A minibinder against a bacterial LysR regulator, mutation by mutation

A proline sits in a helix on the face of our target, a bacterial LysR family transcriptional regulator. Its ring makes a small nonpolar bump, with a glutamate next door and leucines a turn away on either side. A lysine and a tyrosine lie toward the end of that helix, and largely hydrophobic strands make up much of the remaining site.

The target sequence: MLDDLRALVEFAHAGSIAGAADRLFRTPSAITRQVQRLEAALGAELLDRSVKPPRLNSLGSKVLEQARDLLQRTEALKSLTSSDAEPHGLLRIGLAHALAEGTLIEPIQALTEKYPKVRLRLSSELTGELIHRLLAGELDVAAVLLPEGKTAPPPLLTNIIASDRMEIVQGAAGNYDQKDVVLVTHSANGS

The starting design, a 65-residue minibinder: SLSLLEIATLLVDLIVDLKAYKRARRRGDRRGMRRAIRELRRRARKLSREFREVVDEFWEAIERR

Structure prediction before any mutation:
Amino acid sequence: MLDDLRALVEFAHAGSIAGAADRLFRTPSAITRQVQRLEAALGAELLDRSVKPPRLNSLGSKVLEQARDLLQRTEALKSLTSSDAEPHGLLRIGLAHALAEGTLIEPIQALTEKYPKVRLRLSSELTGELIHRLLAGELDVAAVLLPEGKTAPPPLLTNIIASDRMEIVQGAAGNYDQKDVVLVTHSANGS
Amino acid sequence: SLSLLEIATLLVDLIVDLKAYKRARRRGDRRGMRRAIRELRRRARKLSREFREVVDEFWEAIERR
């Protein structure tokens, strides 16, 4: 079942069976069988096969969220029993455009040199899209800009990391826009 | 895992403080530059000694540029 959950997760990420197969070093037919086994074990269809290419249905999106949580907790168990304490795994991070503008080379180099077994997947989108993708289970964590006092909708958890003061100087009297840099995760993922 | 969440937090902290540092540098604000470095180091202490080493190496590289 864990391998079948992983096939579902990679299908959702890649957007296709072929893409998931490439990422997992499997054949497309193997990925198809893994997803079908997962559907049989759960007693429900997770893909809408009436369209080409197939996509997750509503239940499939909910299962995907839980699958990501389970896989992440499984990795946490492995790290407790591993003689290798080195961090490892895939980390999908969404960044609000304002945070992704400018150079990310130095932060990324610092982390990849120290933690070479951690794979970082970074994307940049509008805050609303990041929240949506977190809820859909397509991201593990997002860094967003929220107006002071605002939080992400349940079940997401928020941690304020920094307060940023934006200065608006173009053609106007100096205006300040107070926003929080907020790390947003699922409650099950925060463990 | 907890370790992966800590790495995500550290990455975001590095990004935020680097942007604050670069804004301060453009203004010639030496106090702001030192504040950005101090803030990242303070937050990194809460994560682990290992993350503090990453932060220190990061700032050494930035200051050499």

All structures and binding outcomes here are computed predictions, and none has been measured. In the starting model, the binder's first helix lies against the target's strands and its P107 and L111, while the third helix covers the target's E106, A110, K114 and Y115. A script picks the mutations, and each mutant is built from and compared with the current lead, the best design so far.

Assuming the binder acquires L14→R, the complex is predicted to be far less stable. L14, on the first helix, rests against the target's P107. The mutant has no reliable modelled pose, so we can only infer that a long, charged side chain is a poor partner for that nonpolar ring. The starting design remains the current lead.

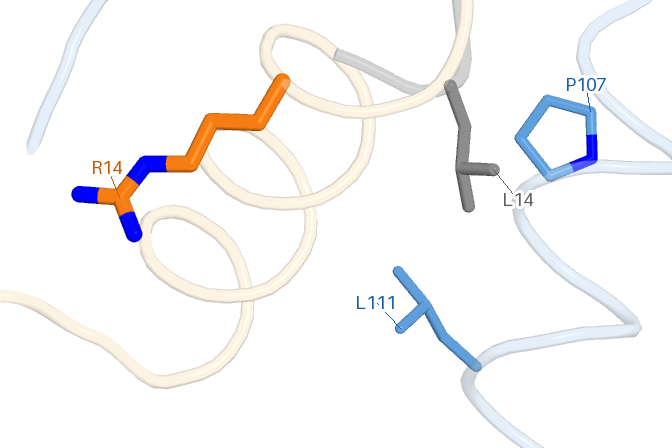
L14→R laid onto the earlier design's pose, with the old side chain in gray, the new one in orange, and the target's P107 and L111 in blue. Dashes in these pictures mark polar contacts in a single prediction; the description keeps to bonds found in a majority of the models.

Applied to the current lead, L14→F is predicted to disfavor binding. Again the model cannot place the binder with confidence. Phenylalanine keeps the position hydrophobic, which suggests that shape also matters beside the target's P107, where a rigid aromatic ring may fit less well than leucine. L14 stays.

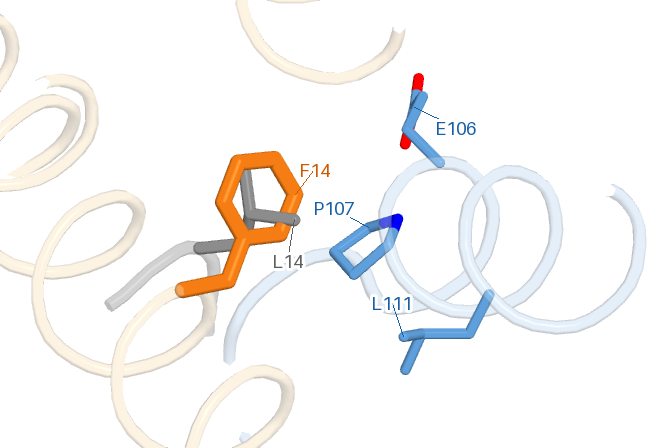
L14→F beside the target's E106, P107 and L111.

If I7→T and R65→S are introduced together, binding is expected to weaken sharply. I7, on the first helix, nestles among the target's P87, L111 and Y115, and R65, at the binder's tail, forms a salt bridge with the target's E106. No dependable pose emerges for the mutant. Lost hydrophobic bulk, lost charge pairing or both could be responsible, and neither mutation is kept.

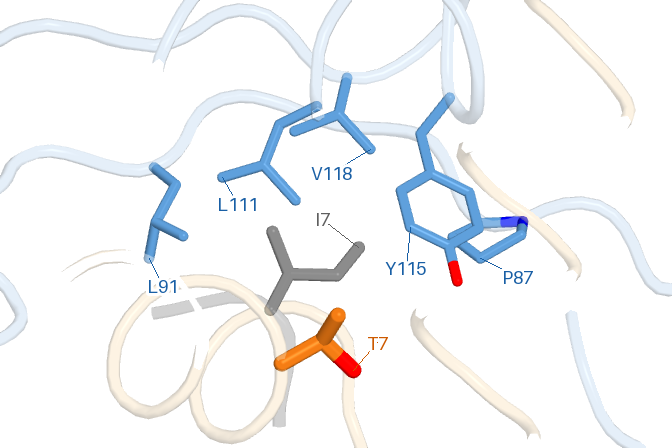
I7→T laid onto the earlier design's pose, among the target's P87, L91, L111, Y115 and V118.

Assuming the binder acquires V54→F, the modelled complex becomes far more stable. From the third helix, valine touches the target's A110 and K114. Phenylalanine keeps both and also reaches L111, plausibly burying more nonpolar surface. Elsewhere, the binder's L2, A8 and V12 gain contacts with the target's P87, L91 and L183, respectively. This mutant becomes the current lead.

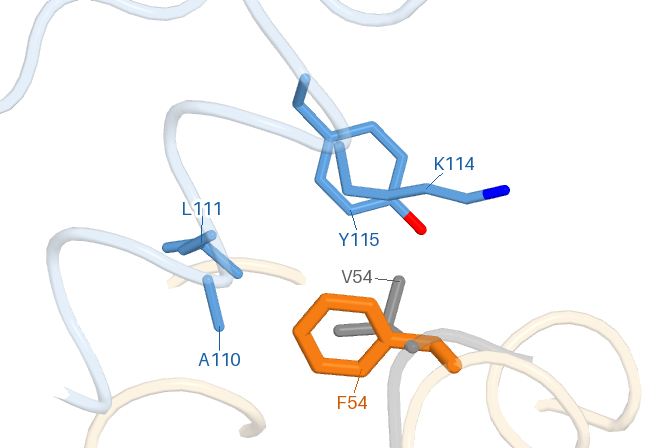
V54→F with the target's A110, L111, K114 and Y115.

Applied to this new lead, the pair R23→S and F54→I disfavors predicted binding. On the first helix, R23 leans on the target's E167, whereas serine finds no steady partner. Isoleucine at 54 touches the target's K114 and Y115 but gives up A110 and L111. A new hydrogen bond from the binder's E50 to the target's Y115 apparently does not compensate. Either mutation could be at fault, and both are dropped.

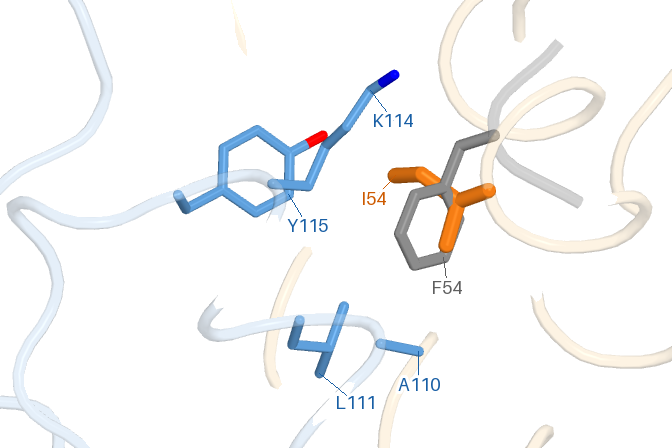
F54→I with the target's A110, L111, K114 and Y115.

If V16→A and F54→A go in together, computed binding becomes much weaker. In the current lead, V16 on the first helix meets the target's strand residue V181, and F54 covers the target's A110, L111 and K114. Alanine probably leaves both patches underfilled, though there is no trustworthy pose to check this against. The lead is unchanged.

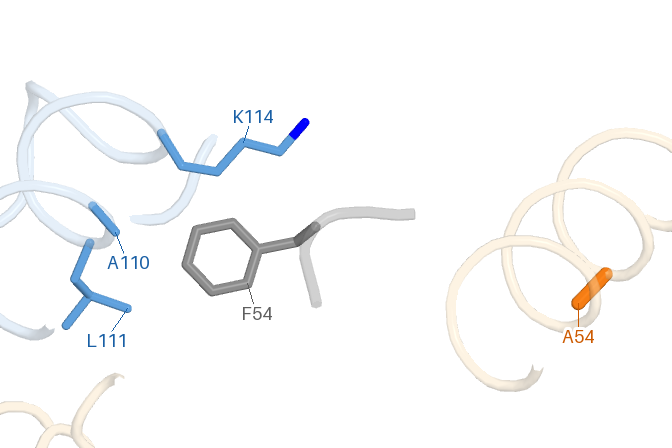
F54→A laid onto the earlier design's pose, near the target's A110, L111 and K114.

Assuming the binder takes on F51→L and F54→I, the complex is expected to be less stable. F51, on the third helix, sits against the target's Y115, which leucine only grazes. Isoleucine at 54 again contacts the target's K114 and Y115 while losing A110 and L111. Removing both aromatic rings seems to loosen the packing here, although their separate effects are unknown. The pair is set aside.

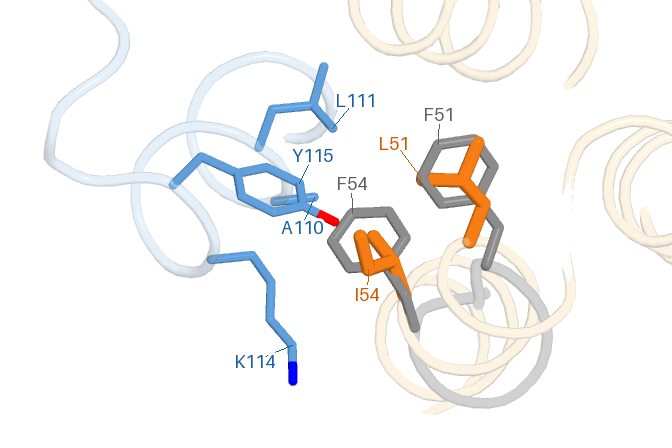
F51→L and F54→I beside the target's A110, L111, K114 and Y115.

Applied to the current lead, D17→S together with F54→V is predicted to favor binding. Position 17, on the first helix, has no steady target contact as either aspartate or serine. The restored valine touches the target's A110, K114 and Y115, leaving L111. Meanwhile the binder's L14 picks up that leucine, K19 meets the target's L99, and E53 pairs with the target's K114, while the binder's L18 and K22 let go of the target's E106.

This mutant becomes the current lead. Since position 54 is back where it began, the gain over the starting design belongs to D17→S. Direct contacts do not explain it, though removing a negative charge may help near a target surface that carries acidic residues.

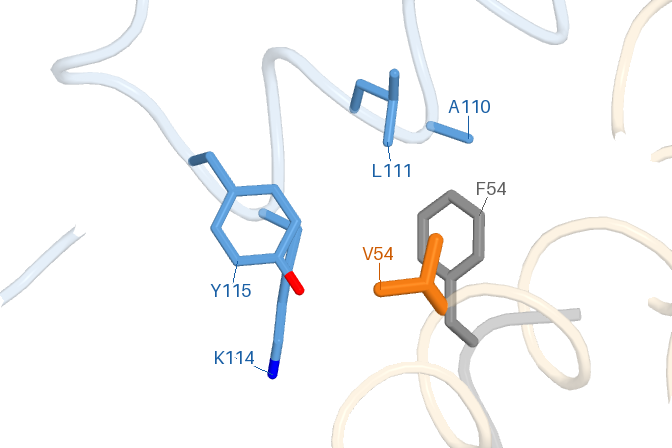
F54→V with the target's A110, L111, K114 and Y115.

If A61→S is introduced, predicted binding stays about the same. Neither side chain makes a lasting target contact from this spot on the third helix, so an added hydroxyl probably has little to affect. The binder's V54 loses touch with the target's Y115 at no evident cost. The current lead keeps its alanine.

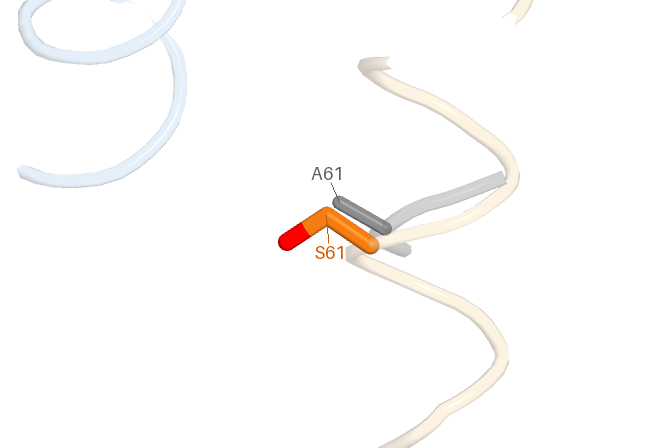
A61→S, with no target residue close enough to be drawn.

Assuming the binder acquires K19→V and F51→W, the complex is predicted to be much less stable. K19 reaches from the first helix to hydrogen-bond with the target's backbone at A98 and E101, and it lies against the target's L99. Valine's side chain cannot make those bonds and touches the target's T103 instead. Tryptophan at 51, despite its size, hardly meets the target's Y115. Both losses could contribute, and neither mutation is carried forward.

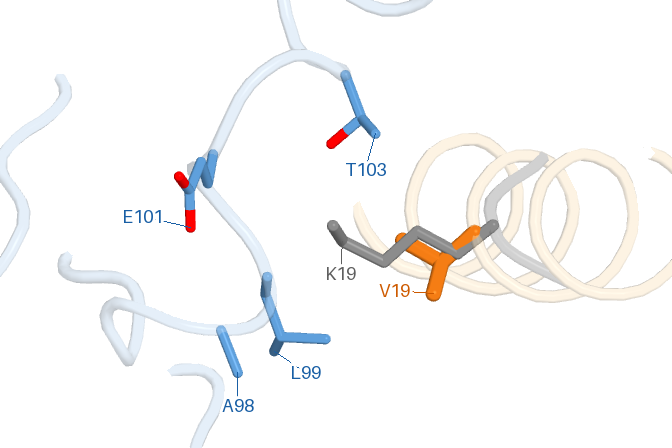
K19→V near the target's A98, L99, E101 and T103.

Applied to the current lead, L11→R with E53→L strongly disfavors binding in the model. L11, on the first helix, presses against the target's P107 and L111, while E53, on the third, forms a salt bridge with the target's K114. The mutant cannot be reliably positioned. Burying a charge among nonpolar residues is usually costly, but this pair cannot separate that from the loss of the salt bridge. Both are discarded.

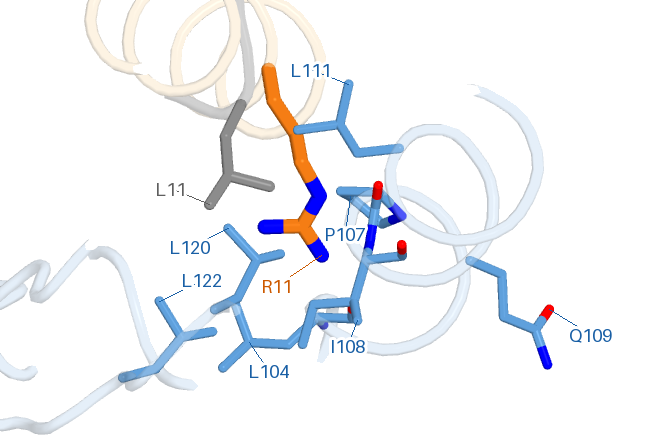
L11→R laid onto the earlier design's pose, among target residues including L104, P107, I108 and L111.

If T9→L and V54→Q are introduced, binding is expected to weaken. On the first helix, leucine keeps threonine's contact with the target's L183 and adds I161. Glutamine at 54 still lies against the target's K114, but replaces valine's other packing with hydrogen bonds to the A110 backbone and Y115. The binder's E53 also loses its salt bridge. New hydrogen bonds may not repay the cost of taking a polar group out of water, and the current lead stands.

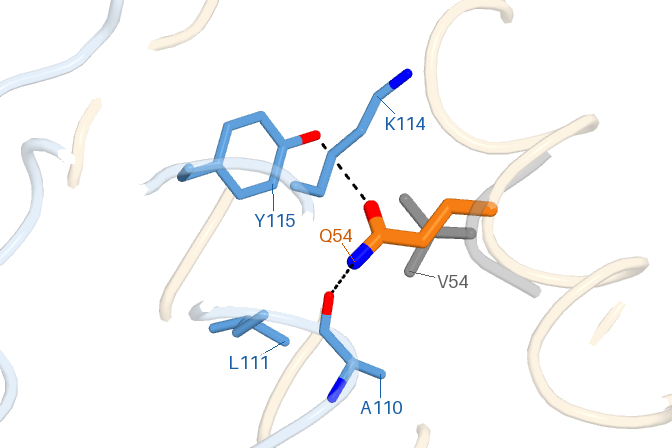
V54→Q with the target's A110, L111, K114 and Y115.

Assuming the binder picks up L4→Q and L18→I, the computed complex is far less stable. L4, near the start of the first helix, contacts the target's G89 and V118. Glutamine instead touches the target's L91 and hydrogen-bonds to the L90 backbone, and the binder's A8 loses the target's L91 and I93. Isoleucine at 18 meets the target's P107 as leucine does, so position 4 is the likelier cause, though it is not isolated here. Neither change stays.

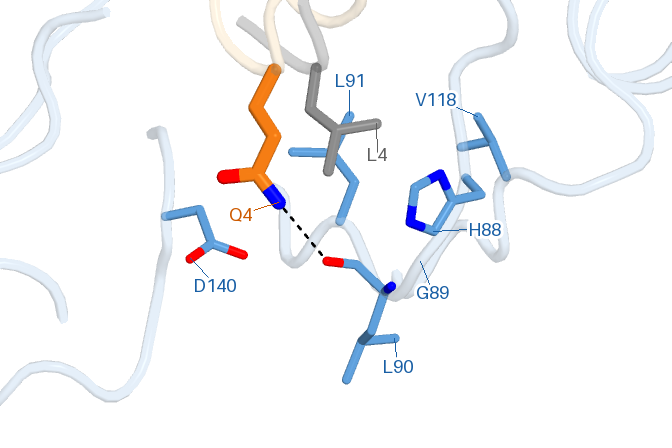
L4→Q among target residues including G89, L90, L91 and V118.

Applied to the current lead, R23→Y with E53→L is predicted to be binding-neutral. The salt bridges from the binder's R23 to the target's D164 and from its E53 to the target's K114 both disappear. Tyrosine finds no steady contact, and leucine only brushes K114. These charge pairs appear dispensable, which also points to L11→R as the main problem in the earlier mutant containing E53→L. With no gain, the lead stays as it is.

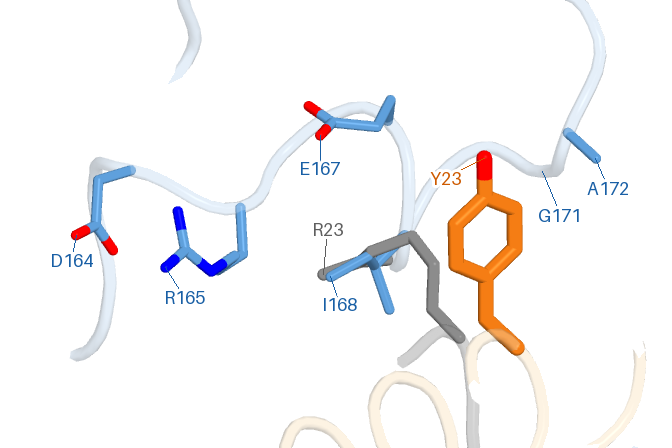
R23→Y near target residues including D164, R165 and E167.

If I15→T and V16→I are introduced into the first helix, modelled binding weakens. I15 spans the target's L104 and P107, but the smaller, more polar threonine holds only L104. Isoleucine at 16 keeps valine's contact with the target's V181. The lost proline contact is a plausible cause, although the binder's A8 and V12 also lose some packing against the target's strands. The pair is dropped.

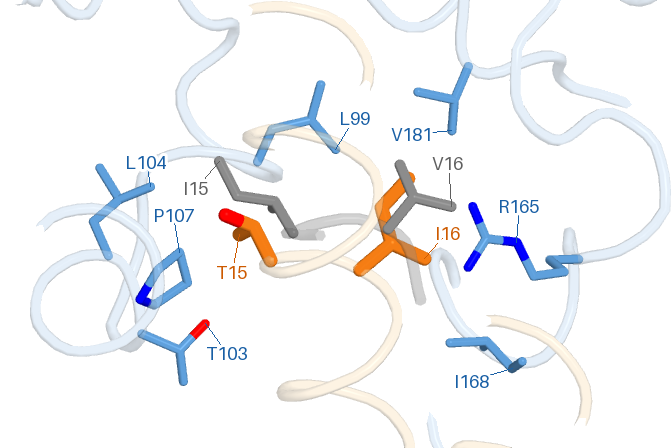
I15→T and V16→I with target residues including L104, P107 and V181.

Assuming the binder acquires T9→W, the complex is expected to be about as stable as before. Tryptophan retains threonine's contact with the target's L183 and extends over N159 and I161. There seems to be room for a large side chain here, but touching more of the target brings no clear reward. T9 remains.

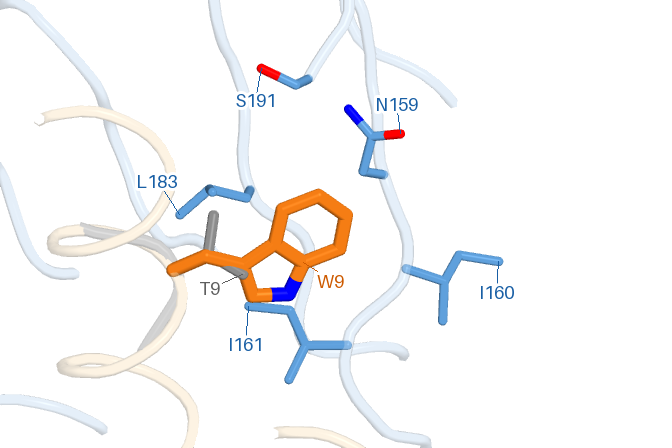
T9→W near target residues including N159, I161 and L183.

Applied to the current lead, L4→D strongly disfavors predicted binding. Aspartate leaves the target's G89 and V118 for L91, and the binder's A8 again loses the target's L91 and I93. This echoes the glutamine mutant, now with no accompanying mutation. A nonpolar side chain at position 4 probably helps seat this end of the helix against the strands, and leucine is retained.

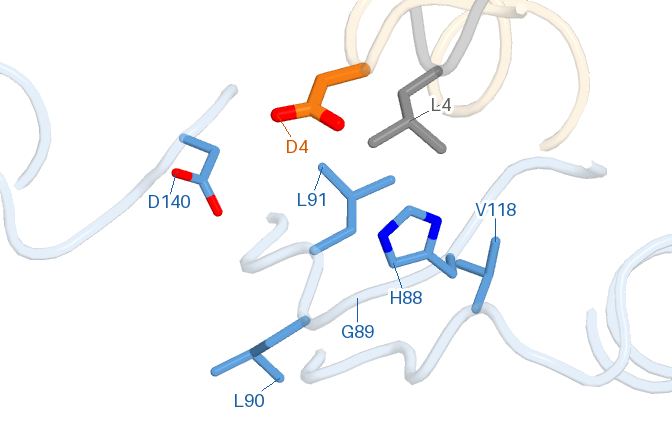
L4→D among target residues including G89, L91, V118 and D140.

If I15→T is introduced alone, binding is predicted to weaken. Threonine once more keeps the target's L104 and loses P107, and the binder's V54 and F58 slip off the target's A110. So this mutation carries a cost without V16→I, probably because it leaves a nonpolar patch less well covered. It is not kept.

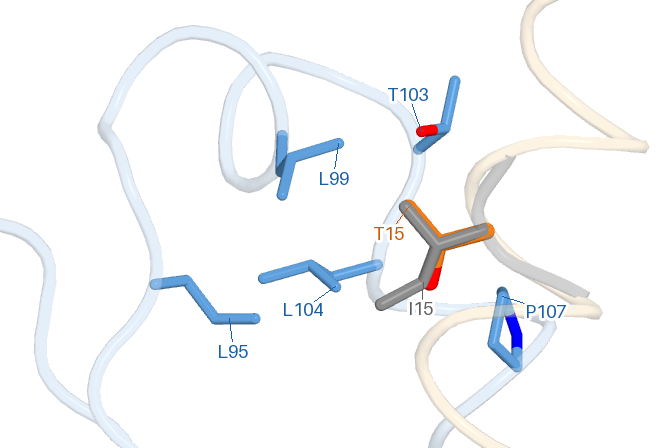
I15→T with the target's L95, L99, T103, L104 and P107.

The best design overall is the starting sequence with just D17→S, and it is predicted to bind far better than the start: SLSLLEIATLLVDLIVSLKAYKRARRRGDRRGMRRAIRELRRRARKLSREFREVVDEFWEAIERR

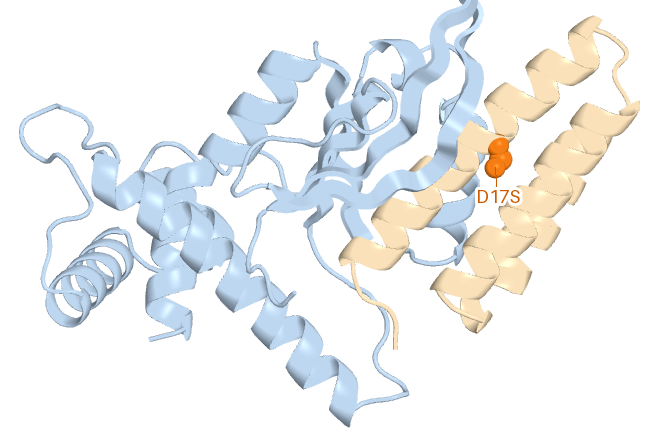
The whole final complex, with the target in pale blue, the binder in pale orange, and the side chain changed by D17→S as orange spheres.

For this target, the predictions favor a first helix with a well-fitted aliphatic face. The clearest cases are the binder's L4 against the target's G89 and V118, L14 against P107 and L111, and I15 against L104 and P107. Paired mutations suggest, less firmly, keeping the binder's I7, L11 and V16 hydrophobic and K19 available to hydrogen-bond with the target's backbone. At binder position 17, serine is favored over aspartate even though neither steadily touches the target.

On the third helix, the predictions favor nonpolar packing around the target's A110, K114 and Y115, supplied by F51 and by valine or phenylalanine at 54. Phenylalanine does much better than valine alongside D17 and is untested alongside S17. The tested changes T9→W and A61→S make little difference, as does removing the salt bridges of R23 and E53 together. The things to avoid are charged or polar replacements on the hydrophobic face, an aromatic ring at binder position 14, and trimming positions 16 and 54 together to alanine.